Designing a minibinder against T4 beta protein

The target is T4 beta protein from Hyphomicrobiales.

Target sequence: MAVDVSQLNYVPTLAVRASEMNGLQRLPAASKDRLQPVFLLAPWPNATELMRAIDRILGAFPDRPFFLDIDKDYQVTNVDVLAQQQWLDLQDPANGYSNWVGFVDTVPNASPCLQIAGLSQNQISDQITAFQEMGRPFALRIELGRFPPNLPDAIAAINAVGSADCAIMVDAGWLVDTLPTRLRIANLITTQLNEIDAQIPFVISYTTIPKGFAEVEGVDFATFDNREFLAELIQVTNRQRIAYGDWGSTRPREKGIASRPKPRIDLAVRNGWLSARNKPEEWDFDDAASEIMSSDQWKEVDGLGIWGEFMIRQTAINPALGINTPQKNVASRVNLHLHIQAFYNAGDIKGINLDEQWED

Starting minibinder, 79 residues: MKKISKKELEAIEEEIEFYKRGLEKVAKEEKQREEAREIIEEYESNSEPAFLAFYLKELKKYYKKNPDLKRRVMKEAKK

Modelled complex:
Amino acid sequence: MAVDVSQLNYVPTLAVRASEMNGLQRLPAASKDRLQPVFLLAPWPNATELMRAIDRILGAFPDRPFFLDIDKDYQVTNVDVLAQQQWLDLQDPANGYSNWVGFVDTVPNASPCLQIAGLSQNQISDQITAFQEMGRPFALRIELGRFPPNLPDAIAAINAVGSADCAIMVDAGWLVDTLPTRLRIANLITTQLNEIDAQIPFVISYTTIPKGFAEVEGVDFATFDNREFLAELIQVTNRQRIAYGDWGSTRPREKGIASRPKPRIDLAVRNGWLSARNKPEEWDFDDAASEIMSSDQWKEVDGLGIWGEFMIRQTAINPALGINTPQKNVASRVNLHLHIQAFYNAGDIKGINLDEQWED
Amino acid sequence: MKKISKKELEAIEEEIEFYKRGLEKVAKEEKQREEAREIIEEYESNSEPAFLAFYLKELKKYYKKNPDLKRRVMKEAKK
Repeated sequence: MAVDVSQLNYVPTLAVRASEMNGLQRLPAASKDRLQPVFLLAPWPNATELMRAIDRILGAFPDRPFFLDIDKDYQVTNVDVLAQQQWLDLQDPANGYSNWVGFVDTVPNASPCLQIAGLSQNQISDQITAFQEMGRPFALRIELGRFPPNLPDAIAAINAVGSADCAIMVDAGWLVDTLPTRLRIANLITTQLNEIDAQIPFVISYTTIPKGFAEVEGVDFATFDNREFLAELIQVTNRQRIAYGDWGSTRPREKGIASRPKPRIDLAVRNGWLSARNKPEEWDFDDAASEIMSSDQWKEVDGLGIWGEFMIRQTAINPALGINTPQKNVASRVNLHLHIQAFYNAGDIKGINLDEQWED
Repeated sequence: MKKISKKELEAIEEEIEFYKRGLEKVAKEEKQREEAREIIEEYESNSEPAFLAFYLKELKKYYKKNPDLKRRVMKEAKK
């Protein structure tokens, strides 16, 4: 089963990490059926083989097509671990990334992102042909933080196909200030990408999740306006097929010194995030969940009947049955965010018949 | 795409140049100098009328969210 690039509804970028996979897994089927996720492949913690990460994707998102890319933000910690060697091997440019092509062939329902670094136009064309022979749509995923100097060669290779079954993704990652990057996205589309066939859909993806979530003292609300930007971008670029993407209420892997985070409960809503944490008052998870449930923003999710909502309710009563770790907080936030964005254009999100509840 | 007359385009370009002058002066002594250069470079690299209209609109939204910066940029651009 292959991604239908003509029907992109919501294209979240999801690193293959415990929080993302757990939040995704516990979505209702009706929500999952509206997603076309981009999974960023990296070794699963303590796994000996890279395929373990694929097993997590397939467990969380069964019987559905998806995009697959390599998580280039992953940092190798031990070259003697087979899974880490396998991840490195996928990035070998030899024979047009033949290791990547072969790996994708073994993954059911994956529509691959092209690996283009160091390749000529002809080598990119050969990789495209290999994926077409497998019956796989593909994506050109342009990471603004890793901008490919050979983008013109990739564009030329795509145009040479004449009827490529693909998507163009512009991923700006995590943004501290949106203005220069939003201008750069518009500029890129109106100049370098302008020669791409108008029938090929674009996906614009970035996250503005606050850096200071861990610094909240009390309750704080942050908004995003990515969908308004998307609507304006459609107008300026004269491209009718631009789909919404983001990072599923998360952000790219970071190189950071780990600290023990204080209890925090986050709530994803339609156009923002609410966060509750109070170190001076020594709030535990139940205190934070109670503050979230007392908010005006809680009214947006109250009654959705999805796992993330349930987890916050349980936490206010007994964190042992709800959110009692940072990982579960992020998983619940991801679950709510993915559901809400999957139904963003629905008129009454609370009136939607889900048919099936989640399973633990 | 809406067509933009030559007169409309000239007005858009003049207003962008006004803000550019102010932003360059305000950012000159600050740590955010590279960010200001990125904003200016996007204007300088693309002359498409629809893009420039979009550019100006986004710049005004940015100043609306940053009124202290807007005030300083306006003051410096008038000098």

All structures and outcomes described here were computed, and none was measured in the lab.

1. The first mutant carried F51V, in helix 3 of the binder, where Phe51 rested against the target's Ala186 and Asn187. It was a much poorer predicted binder than the starting design, and could not be placed reliably on the target. Valine is short and branches close to the backbone, so it probably could not cover the surface that the ring had.

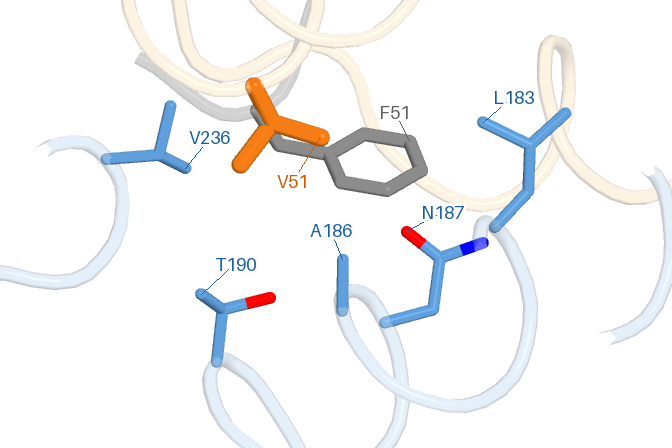
F51V beside target Leu183, Ala186, Asn187, Thr190 and Val236, with the old side chain in gray, the new one in orange and target residues in blue. Each close-up shows one of several predicted models, with close polar atoms joined by dashes; the text counts only contacts that most of the models share.

2. F51L put leucine at the same position, in place of the ring lying on target Ala186 and Asn187. Predicted affinity fell sharply, and no dependable binding arrangement emerged. Leucine is hydrophobic and comfortable in helices, which suggests that this site needed the size or flat face of phenylalanine.

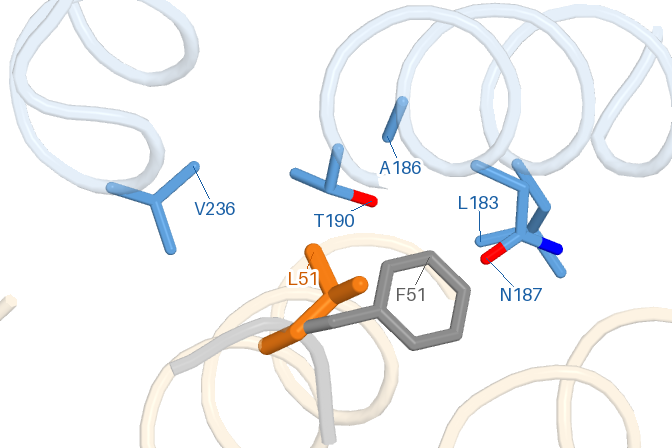
F51L with target Leu183, Ala186, Asn187, Thr190 and Val236.

3. S45L, F51L, F54K and E58W came together. Ser45, in helix 2, had hydrogen-bonded to target Asn187, which Phe51 also touched. In helix 3, Phe54 had contacted target Ala186, Phe229, Glu232 and Val236, while Glu58 sat near the like-charged Glu232. The combination was predicted to be severely damaging and left the binder's placement uncertain. F51L alone could account for that, though lysine on a largely hydrophobic patch may have contributed.

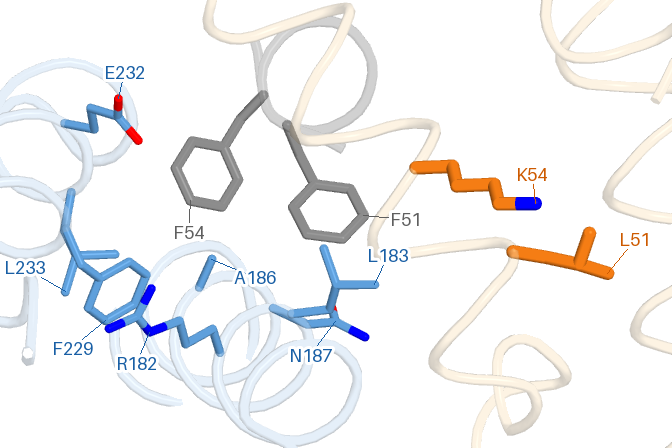
F54K and F51L, laid onto the earlier design's pose, near target Leu183, Ala186, Asn187, Phe229 and Glu232.

4. The next mutant combined M1N, E38Y, K61N and Y62W. The binder's N-terminal Met1 had contacted target Asn238, and Glu38 in helix 2 had grazed Pro180. In helix 3, Lys61 had formed a salt bridge with target Glu232, and Tyr62 a hydrogen bond with Asp177. This mutant was expected to be a weaker binder. With several contacts at stake and no trustworthy model of the complex, no single substitution could be blamed.

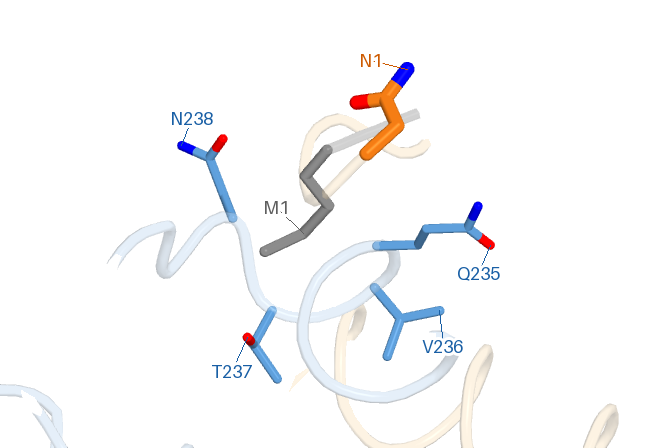
M1N beside target Gln235, Val236, Thr237 and Asn238.

5. K61F changed only the lysine that paired with target Glu232. The mutant was predicted to bind more weakly, so the starting design remained the running best. Its new contacts could not be established, but a wholly nonpolar ring probably made a poor neighbor for this acidic part of the target.

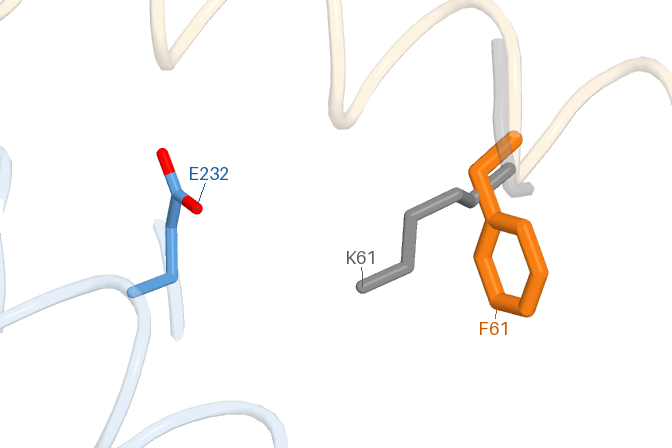
K61F and target Glu232.

6. E35M replaced a helix 2 glutamate that lay against target Asp177 and Pro180. Predicted affinity rose sharply, and the mutant became the running best. Met35 kept the contact with Pro180, and elsewhere the binder's Glu58 settled against target Leu183. The likely benefit was relief from repulsion: methionine could still lie on the proline without holding a negative charge next to Asp177.

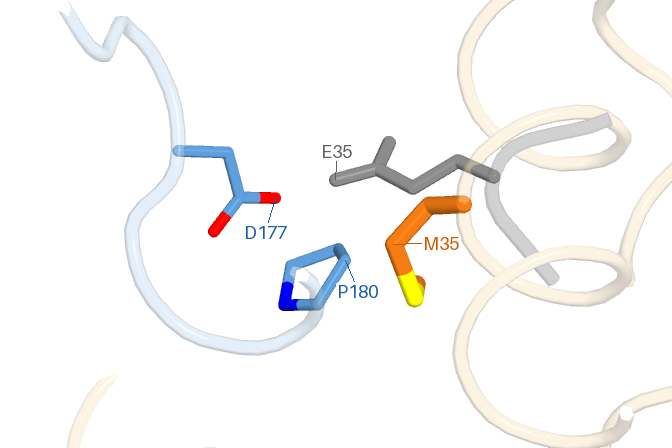
E35M with target Asp177 and Pro180.

7. On that background, K2R altered a residue in the N-terminal loop that had no lasting contact with the target. The substitution was predicted to be advantageous and joined E35M in the running best. Arg2 only brushed target Val236 and Asn238. Its broader charged group may have helped it reach them, but such light contacts do not fully explain the gain.

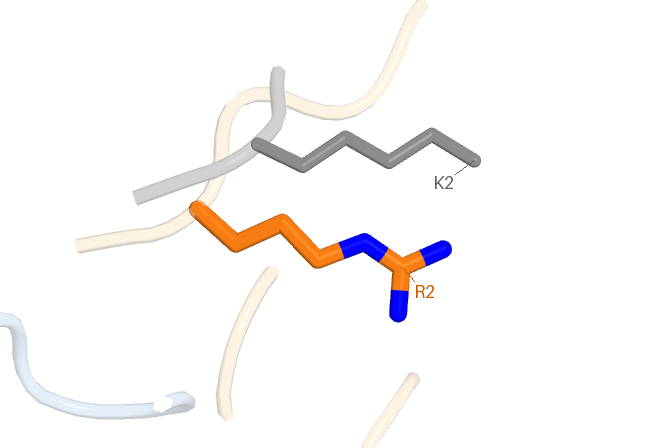
K2R, with no target residue near enough to be drawn.

8. E58Q removed a charge from helix 3. In the running best, Glu58 formed a salt bridge with target Arg182, leaned on Leu183 and sat close to Glu232. The substitution was predicted to be tolerated, with no real change, and was not kept. Gln58 stayed on Leu183 and hydrogen-bonded to Glu232. Elsewhere, binder Lys65 gained a salt bridge to target Asp225, and binder Phe54 lost contact with Leu183. Giving up both an attraction and a repulsion may have roughly balanced out.

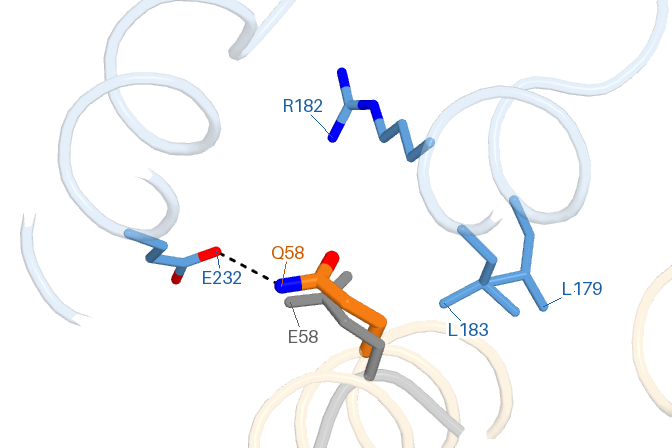
E58Q among target Leu179, Arg182, Leu183 and Glu232.

9. E24H changed a helix 1 glutamate that made no persistent contact with the target. Predicted affinity stayed about level, and the running best was unchanged. Histidine found no steady partner either, which probably explains why the swap mattered so little.

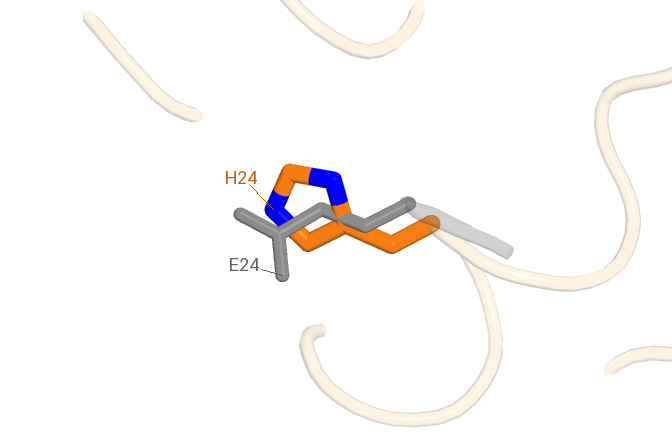
E24H, with no target residue within drawing range.

10. E48N fell in the loop between helices 2 and 3, where Glu48 just grazed target Thr190. The result was a poorer predicted binder, and it was set aside. Asn48 made the same faint contact, so the interface offered no clear explanation.

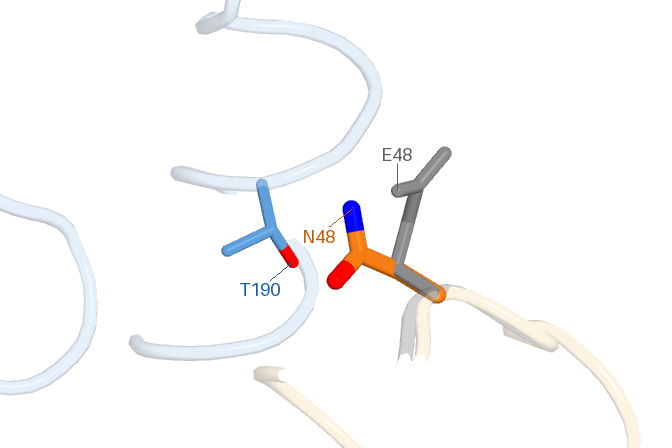
E48N next to target Thr190.

11. F54D replaced the helix 3 ring that, in the running best, rested on target Leu183, Ala186, Phe229 and Val236. This mutant was predicted to bind far more weakly, and its position on the target was unresolved. Aspartate probably both left the hydrophobic patch unfilled and brought a charge that is costly to bury.

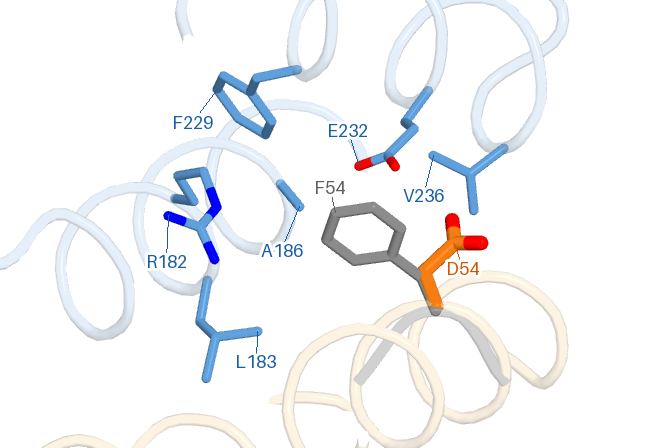
F54D, laid onto the earlier design's pose, near target Leu183, Ala186, Phe229 and Val236.

12. E29T, M35Y, F54I and K61H were made at once. Glu29, in a loop, had no steady partner, and Met35 lightly touched target Asp177 and Pro180. Phe54 covered the hydrophobic patch, and Lys61 formed salt bridges with target Glu228 and Glu232. The mutant was expected to be a stronger binder, and all four substitutions entered the running best. Thr29 made no lasting contact, while Tyr35 lay against Asp177 and Pro180 and hydrogen-bonded to the aspartate. Ile54 touched target Ala186 and Val236, and His61 hydrogen-bonded to target Asp225. The binder's Met1, Glu58 and Lys65 also gained contacts with target Asn194, Phe229 and Asp225, respectively. Tyrosine's mix of ring and hydroxyl plausibly suited its site, but no substitution was tested alone, so none can take the credit.

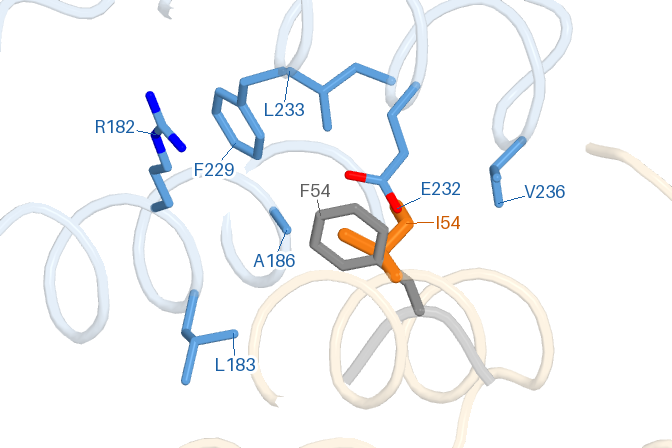
F54I with target Leu183, Ala186, Phe229, Glu232 and Val236.

13. N46T changed the loop just after helix 2, where Asn46 hydrogen-bonded to target Asn187 and Thr190. Predicted affinity fell, and asparagine was retained. Thr46 rested on target Thr191 but made neither hydrogen bond, probably because its side chain is shorter and lacks an amide. New packing of binder Glu42 on target Asn187, and of binder Glu58 on target Glu232, apparently did not compensate.

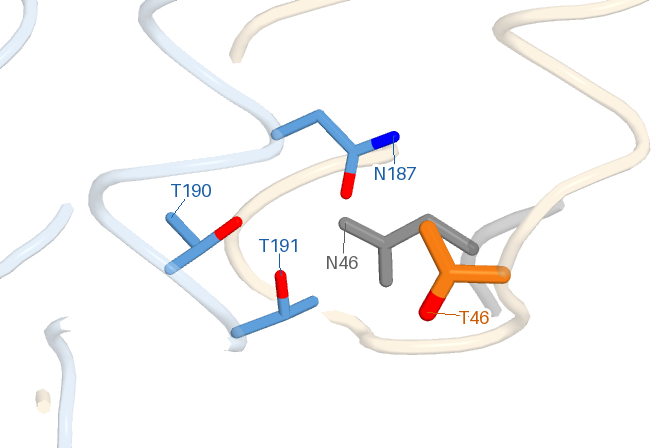
N46T beside target Asn187, Thr190 and Thr191.

14. E38F replaced a helix 2 glutamate that by then lay against target Pro180. The substitution was predicted to be damaging and was dropped. Phe38 touched both Pro180 and target Arg184, and binder Glu58 came up against target Glu232. The added contacts do not readily explain the loss, although glutamate's charge may have been useful near Arg184.

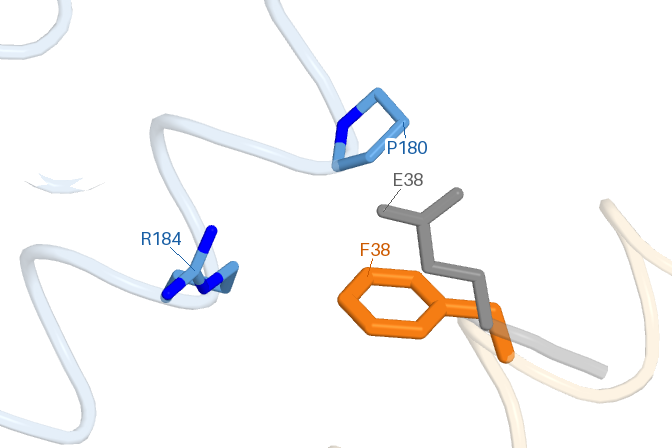
E38F with target Pro180 and Arg184.

The best design overall was mutant 12, a far better predicted binder than the starting design, with a confidently modelled interface. It differed from the start by K2R, E29T, E35Y, F54I and K61H.

Final sequence: MRKISKKELEAIEEEIEFYKRGLEKVAKTEKQREYAREIIEEYESNSEPAFLAIYLKELKHYYKKNPDLKRRVMKEAKK

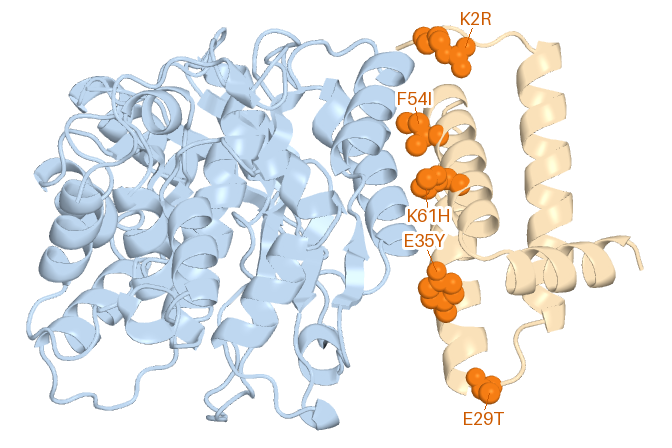
The final complex, with the target in pale blue, the binder in pale orange and side chains that differ from the start as orange spheres.

Against this target, the predictions favor a hydrophobic center with polar partners around it. At the center, they favor Phe51 on target Ala186 and Asn187, and a sizeable nonpolar residue, phenylalanine or isoleucine, at binder position 54 over Ala186 and Val236. The binder's Ile39, Tyr55 and Tyr62 covered target Leu179 and Leu183, though their individual contributions were not tested. Alongside, they favor the amide of Asn46, which joined Glu42 and Ser45 in hydrogen-bonding to target Asn187.

At the edges, the predictions favor an uncharged methionine or tyrosine at binder position 35, facing target Asp177 and Pro180. They also favor lysine or histidine at position 61, facing the acidic stretch from target Asp225 to Glu232, and arginine at position 2. They argue against smaller aliphatic residues at 51, charge at 54, an acid at 35, threonine at 46, asparagine at 48, and phenylalanine at 38 or 61.